# Tuning a minibinder against an AraC-type helix-turn-helix protein

The target is an AraC-type helix-turn-helix protein from Gammaproteobacteria.

Target sequence: MIFKHPDHLQFLIDKISDEDVSSINIITSRNVIPLIEKIEALNIKTINIYPFVNQDLIEPSDMFVVFDDIDLLDSDIGIIKNILSQKIILFSNNKDLDESMRKLGFNKEFFDTKRGLKCFSYNLKTYNNKRTWNNAEGWANPENFNKYRW

Starting minibinder, the first template: QSLYARNRNYLFQYFWLQLQKVFGDKETQKKLQEFYKKFNLDRRERNEVLYYIVEALIELYEKYGIEDFDEEELKEIVLEVLEEFERELEERRQ

Folding the sequences together gives this model.
């Protein structure tokens, strides 16, 4: 079971669709086959699933999706950003992560306060073209504040 | 209809999920932790051990067509991979 709430799954599917990528690495120990079956219709050519990040073992991809069951070190995030991908979606239940993610150039997409789940995104093209600004709650897309705060 | 026969991109997760059947086993975890401590493996090195255990399952599938492993087979494969790593790591120390 990849998500406790169906809107998290739908958000991820929508985000992947909007990015129009042809290859994805998914970092998780969870069974994500139900997710893969839904996103195969999006003309994604390559989907690989690993329970960790390692630049010697994992090939680069257009997008990385990291689930909240995987606790990445800052060095792992740096490897993804600088070597393995240009686009990252990261889910976390770590309550102290907001400042470090902001410093690394991530945008906060949503925070499900009831379930403690946060979602951050990084896009090298958008990062280089625009600065990331935190409002008082750190929302990159303010319209998501009410839509995805389950 | 086999999911991995339709799309080989899923083989790593397929066998990773099978391997999880024995990760709750106390003896298997004890052997893994003893190995990590004996060789002072960091987090990255421990992930490499797990990667190559899954790769061993994939190799058995590719060579012999074995699609499913029971818990005893999985435990044996874990131990065999750890023994192989032990020999390799001891050679590097020399």
């Amino acid at each position: 079971m990849i998500f406790k709430h169906p809107d998290h799954l739908q958000f991820l599917i929508d985000k992947i669709s909007d990015e129009d990528v042809s290859s994805i690495n998914i970092i998780t120990s969870r069974n994500v086959i139900p997710l893969i079956e839904k996103i195969e219709a999006l003309n994604i050519k390559t989907i690989n699933i690993y329970p960790f990040v390692n630049q010697d073992l994992i090939e680069p991809s257009d997008m990385f999706v990291v689930f909240d069951d995987i606790d990445l070190l800052d060095s792992d995030i740096g490897i993804i950003k600088n070597i393995l991908s240009q686009k990252i979606i990261l889910f976390s239940n770590n309550k102290d992560l907001d400042e470090s993610m902001r410093k690394l150039g991530f945008n906060k997409e949503f925070f499900d306060t009831k379930r403690g789940l946060k979602c951050f995104s990084y896009n090298l093209k958008t990062y280089n073209n625009k600065r990331t600004w935190n409002n008082a709650e750190g929302w990159a897309n303010p319209e998501n504040f009410n839509k995805y705060r389950w | 209809q086999s999911l991995y026969a339709r799309n080989r991109n899923y083989l790593f997760q397929y066998f990773w999920l099978q391997l999880q059947k024995v990760f709750g086993d106390k003896e298997t975890q004890k052997k893994l932790q003893e190995f990590y401590k004996k060789f002072n493996l960091d987090r990255r090195e421990r992930n490499e051990v797990l990667y190559y255990i899954v790769e061993a399952l994939i190799e058995l599938y590719e060579k012999y067509g074995i699609e499913d492993f029971d818990e005893e087979e999985l435990k044996e494969i874990v131990l065999e991979v750890l023994e192989e790593f032990e020999r390799e790591l001891e050679e590097r120390r020399q």

All structures and effects on binding described here come from computer prediction, not from measurement.

## Trial 1: L17Q

What happens when Leu17, in the binder's first helix, becomes glutamine?

Computed binding goes down sharply, and the template stays. Leu17 rests against the target's Asn31, whereas the variant cannot be placed on the target with confidence. Although Asn31 is polar, the contact seems to depend on leucine's compact, nonpolar shape.

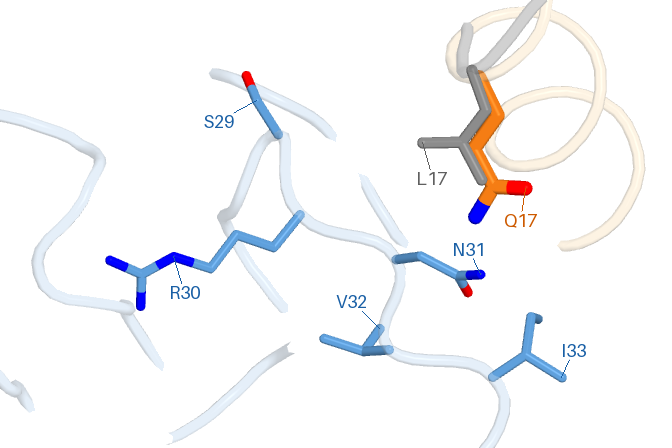
L17Q overlaid on the template's pose near target Ser29 to Ile33, with the old side chain gray, the new one orange and target residues blue. In every panel, a dashed line is a polar contact in that particular model; the discussion ignores those that don't recur across predictions.

## Trial 2: R43Q

Can glutamine stand in for Arg43 in the binder's third helix?

The variant is a far poorer predicted binder and is dropped. Arg43 forms a salt bridge with target Asp76, hydrogen-bonds to the backbone of Asp71 and lies against Leu73. With glutamine, no reliable pose emerges. This acidic patch probably needs the positive charge and reach that glutamine lacks.

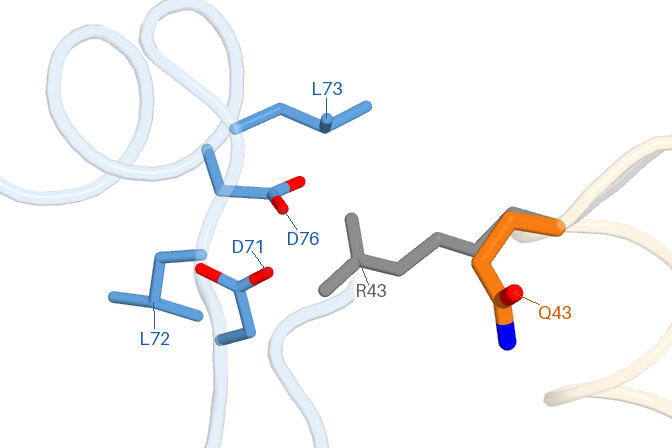
R43Q overlaid on the template's pose, with target Asp71, Leu72, Leu73 and Asp76.

## Trial 3: N9L

How does leucine fare in place of Asn9 in the binder's first helix?

Computed binding falls steeply, so Asn9 stays. The asparagine only grazes the target strand around Lys45 to Asn48, yet the leucine variant has no dependable pose. Such light contacts do not explain so large a loss.

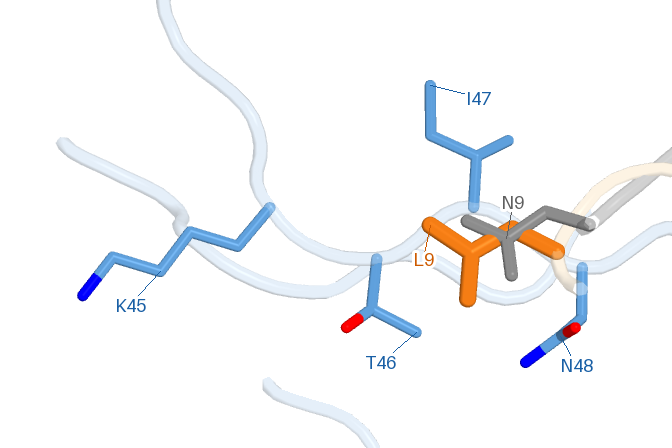
N9L beside target Lys45, Thr46, Ile47 and Asn48.

## Trial 4: Q13I + W16L + Y52I

What follows when binder positions 13 and 16 in the first helix, and 52 in the third, all become aliphatic?

This is a much poorer predicted binder, with no trustworthy pose, and it is discarded. Gln13 hydrogen-bonds to the backbone of target Arg30 and Val32, which an isoleucine side chain cannot do. Trp16 covers target Ser29 and Pro51, and Tyr52 meets Leu57; both give way to smaller side chains. Any of these changes could be responsible.

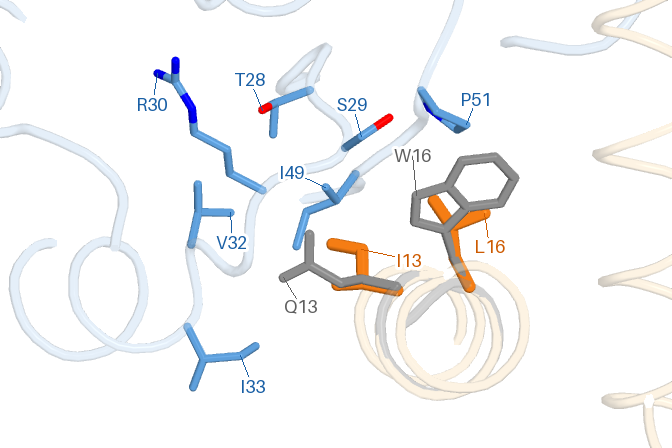
Q13I and W16L overlaid on the template's pose, with target residues including Ser29, Arg30, Val32, Ile49 and Pro51.

## Trial 5: E48K

What does reversing the charge at position 48, in the binder's third helix, do?

Computed binding goes up, and this variant becomes the template. Glu48 hydrogen-bonds to target Asn54 but sits near the equally negative Asp56. Lys48 gives up that bond and only brushes Leu57, so relief of charge repulsion is the likely benefit. Elsewhere, binder Asn9 now packs against target Asn48, and binder Tyr10 against Ile49.

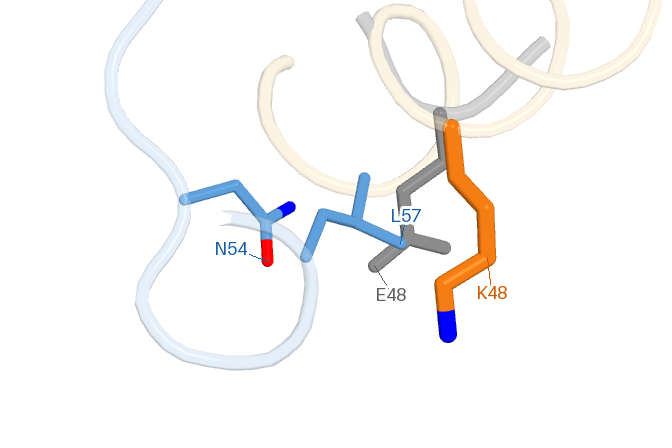
E48K with target Asn54 and Leu57.

## Trial 6: F12Y

Does a hydroxyl added to Phe12, in the binder's first helix, make a difference?

Computed binding goes down a long way, and Phe12 is kept. Its ring lies against target Tyr50 and Pro51, while Tyr12 just skims Ile49. Binder Tyr10 also loses contact with target Ile47, and a new salt bridge from binder Lys48 to Asp56 does not compensate. The site may have no room or polar partner for the hydroxyl.

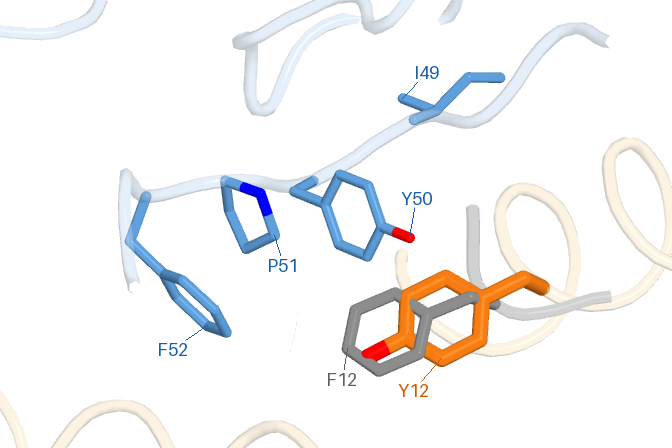
F12Y with target Ile49, Tyr50, Pro51 and Phe52.

## Trial 7: L17W

What if the binder's Leu17 is replaced by a large aromatic residue?

The result is a far poorer predicted binder, and the template is unchanged. Leucine's contact with target Asn31 gives way to an uncertain pose. Tryptophan may be too bulky beside this loop. Taken with the glutamine result, this suggests that both size and nonpolar character matter here.

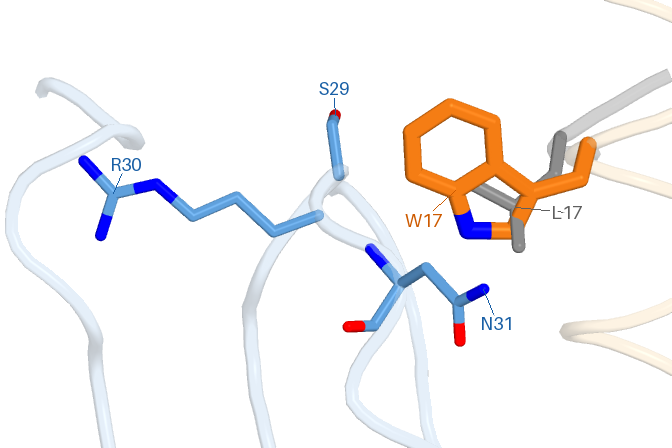
L17W with target Ser29, Arg30 and Asn31.

## Trial 8: N47Q

What comes of lengthening Asn47, in the binder's third helix, by a methylene group?

The variant is a better predicted binder and takes over as the template. Asn47 packs against target Phe52; Gln47 keeps that contact and adds a hydrogen bond to Asn54. The longer side chain appears to bring the same neutral amide within reach of a partner.

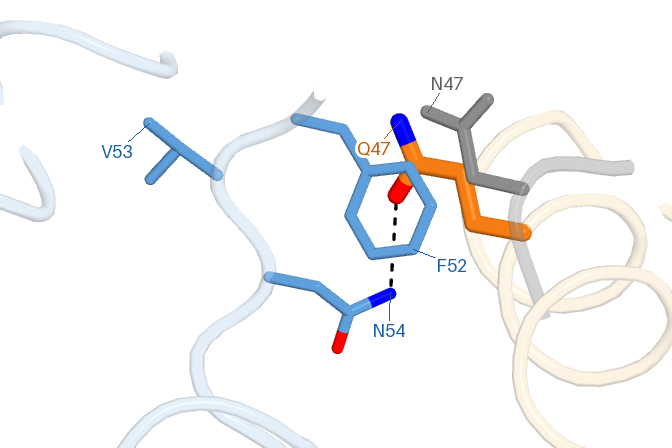
N47Q with target Phe52, Val53 and Asn54.

## Trial 9: R6F

How does phenylalanine compare with Arg6 in the loop before the binder's first helix?

Computed binding goes down, so Arg6 remains. The arginine forms a salt bridge with target Glu40, whereas Phe6 finds no lasting contact. The hydrogen bond from binder Trp16 to target Ser29 also disappears. The ring apparently offers nothing to replace the charge pairing.

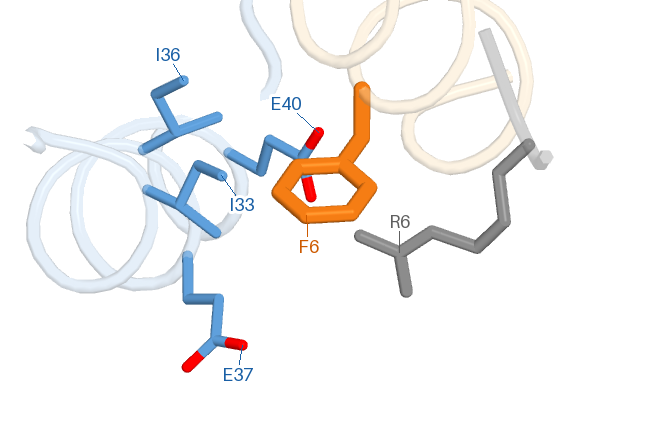
R6F with the template overlaid on the variant's pose, showing target Ile33, Ile36, Glu37 and Glu40.

## Trial 10: Y10L + Q13E + W16E

What happens when the binder's first helix takes leucine at 10 and glutamates at 13 and 16?

Computed binding drops heavily, no convincing pose is found, and the changes are set aside. Tyr10 packs against target Ile36, Ile47 and Ile49 and hydrogen-bonds to Glu40, a double role leucine cannot fill. Gln13 bonds to the backbone of target Arg30, Val32 and Ile33, but charged glutamate cannot donate hydrogen bonds. Glu16 removes the ring that meets target Ser29 and Pro51. The trial does not separate these effects.

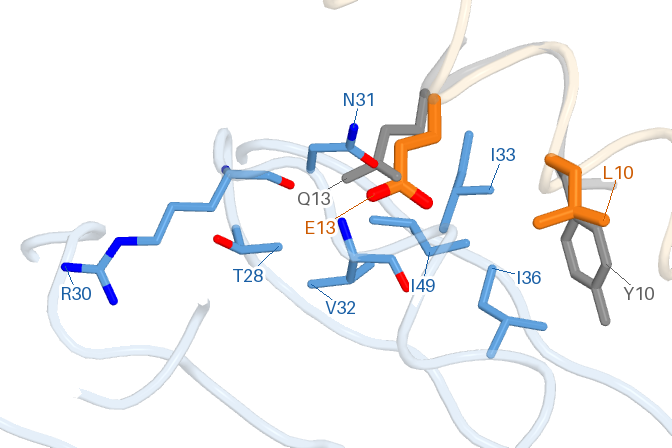
Y10L and Q13E overlaid on the template's pose, with target residues including Arg30, Val32, Ile33, Ile36 and Ile49.

## Trial 11: A5S + Q13H + R44L

How does the binder respond to serine at loop position 5, histidine at 13 in the first helix and leucine at 44 in the third?

Computed binding goes up, and all three changes enter the template. Neither Ala5 nor Ser5 steadily contacts the target. Like glutamine, His13 bonds to the backbone of target Arg30 and Val32 and packs against Ile49; it gains packing with Val32 but loses the Ile33 bond and Asn31 contact. Leu44 keeps a bond from its backbone to target Asn54, while giving up the salt bridge Arg44 makes with Asp76 in the preceding template. No single change can be credited.

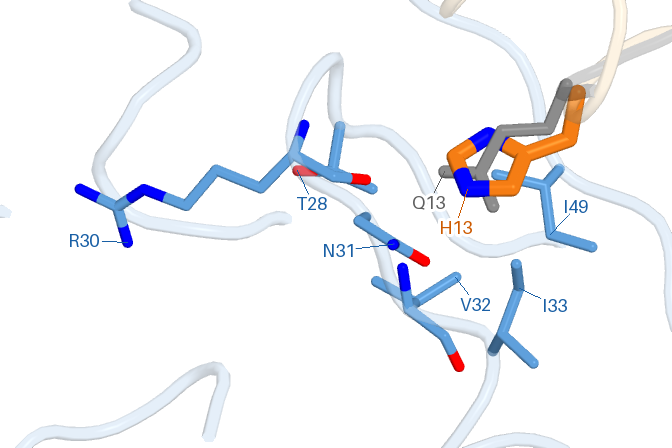
Q13H with target Thr28, Arg30, Asn31, Val32, Ile33 and Ile49.

## Trial 12: L3F

What does an aromatic ring do in place of Leu3, in the binder's opening loop?

Computed binding is essentially unchanged, and the template keeps leucine. Both side chains lie against target Ile33 and Ile36, and phenylalanine also reaches Glu37. Either seems able to cover this hydrophobic patch, with no evident benefit from the extra contact.

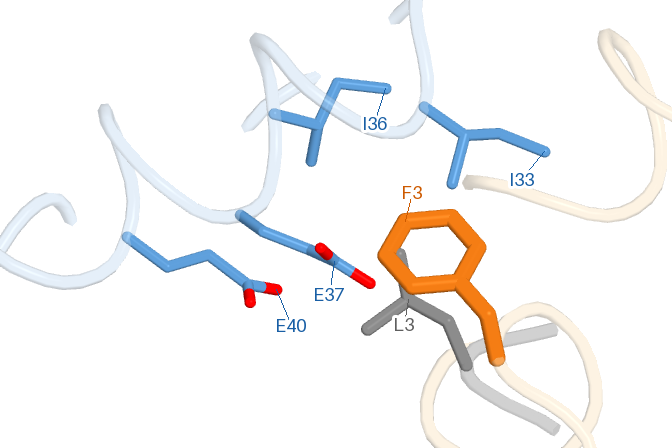
L3F with target Ile33, Ile36, Glu37 and Glu40.

## Trial 13: Q47E

What if the amide of the binder's Gln47 becomes a carboxylate?

This makes a much poorer predicted binder, so Gln47 stays. Glu47 holds on to neither target Phe52 nor Asn54, and the pose shifts. Binder Asn9 gains contacts with target Ile49, but binder Leu3, Phe12 and His13 lose their links to Ile36, Tyr50 and the Val32 backbone, respectively. Since the shape hardly changes, the negative charge or the lost hydrogen-bond donor is the probable cause.

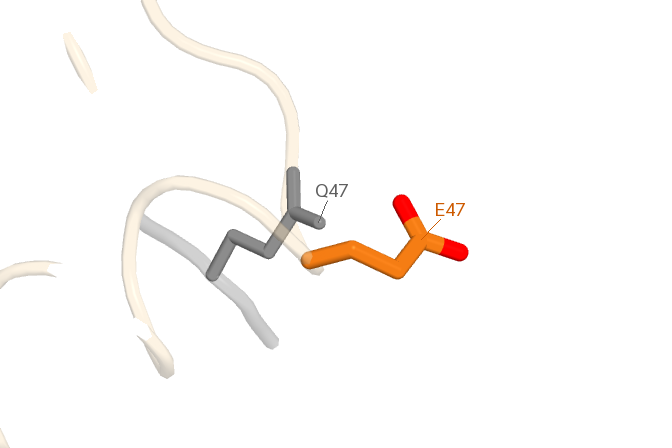
Q47E with the template overlaid on the variant's pose and no target residues drawn.

## Trial 14: L44Q

Does it matter if the binder's Leu44 becomes polar glutamine?

Computed binding holds about level, and Leu44 is retained. Both residues hydrogen-bond to target Asn54 through their own backbone, which probably explains why the side chain matters little.

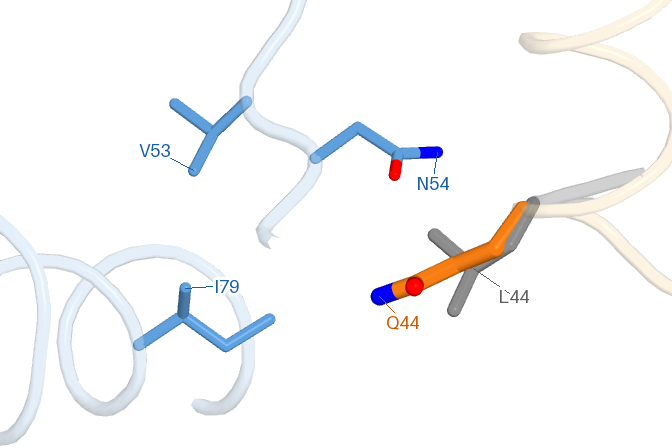
L44Q with target Val53, Asn54 and Ile79.

## Trial 15: R6F + Q47E + E91A

What results from combining Phe6 and Glu47 with alanine at 91, in the binder's fourth helix?

Computed binding goes down greatly, leaving no credible pose, and the template stands. The changes remove Arg6's salt bridge to target Glu40 and the Gln47 amide that meets Phe52 and Asn54. Each of those changes is unfavorable alone. Glu91 has no stable target contact, and its replacement cannot be judged separately.

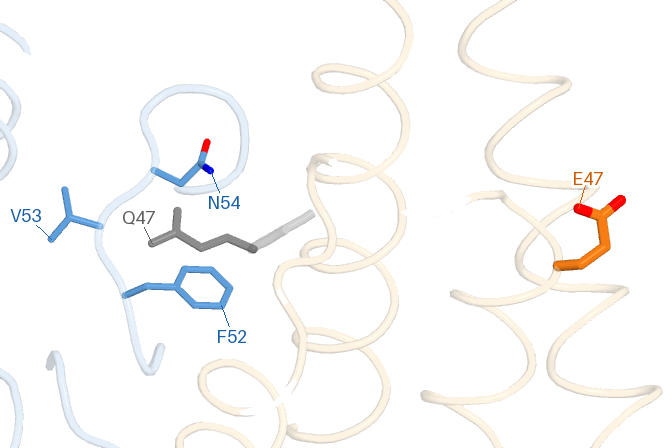
Q47E overlaid on the template's pose, with target Phe52, Val53 and Asn54.

## Trial 16: N9A + L17N + Q47E

How does Glu47 fare alongside alanine at 9 and asparagine at 17 in the binder's first helix?

The variant is a far poorer predicted binder, without a settled pose, and is not kept. Ala9 cannot make the hydrogen bond that Asn9 now forms with target Asn48, and Asn17 replaces the leucine resting on Asn31. Glu47 again removes the amide facing target Phe52 and Asn54. It could account for the loss alone, so the other changes' shares are unknown.

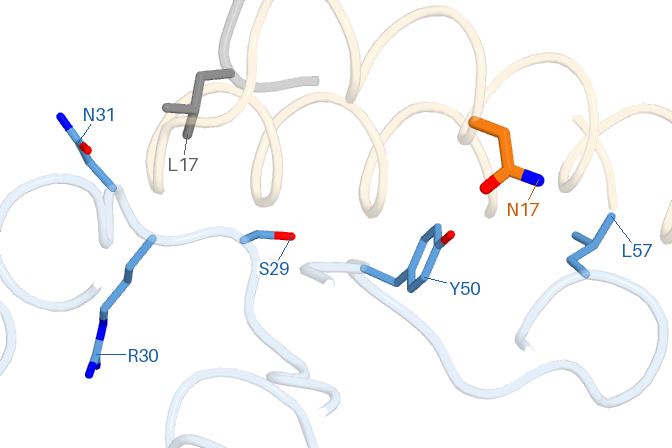
L17N overlaid on the template's pose, with target Ser29, Arg30, Asn31, Tyr50 and Leu57.

## What the target wants

The best design is the template from trial 11, carrying A5S + Q13H + R44L + N47Q + E48K. It is a far better predicted binder than the start, with a confidently modelled interface.

Final sequence: QSLYSRNRNYLFHYFWLQLQKVFGDKETQKKLQEFYKKFNLDRLERQKVLYYIVEALIELYEKYGIEDFDEEELKEIVLEVLEEFERELEERRQ

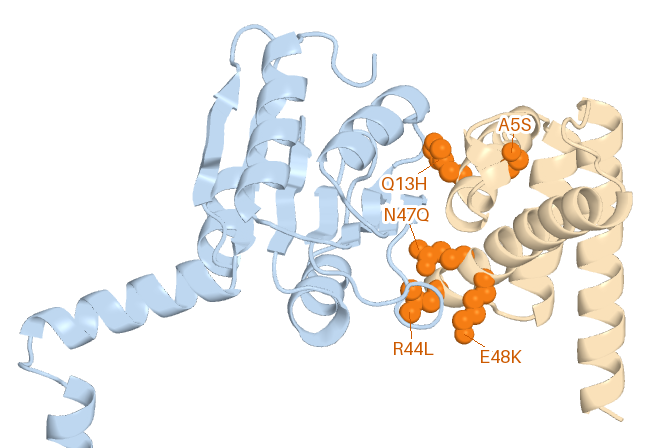
The final complex, with the target pale blue, the binder pale orange and side chains that differ from the start as orange spheres.

Along the binder's first helix, the predictions favor Phe12 against target Tyr50, Leu17 against Asn31, Asn9 beside Asn48, and a hydrogen-bond donor such as histidine or glutamine at 13 facing the Arg30 and Val32 backbone. Binder Tyr10 and Trp16 combine aromatic packing with hydrogen bonds to target Glu40 and Ser29, though neither is changed alone. In the binder's third helix, neutral Gln47 suits target Phe52 and Asn54, while Tyr51 packs against Phe52 and Leu57.

The predictions also favor positive binder residues opposite the target's acids: Arg6 with Glu40, Arg43 with Asp76, and Lys48, which pairs with Asp56 in the final model. Binder position 3 accepts leucine or phenylalanine, and 44 leucine or glutamine. They argue against negative charge at 47 or 48, tyrosine at 12, leucine at 9, a polar or bulky residue at 17, and giving up the arginines at 6 and 43.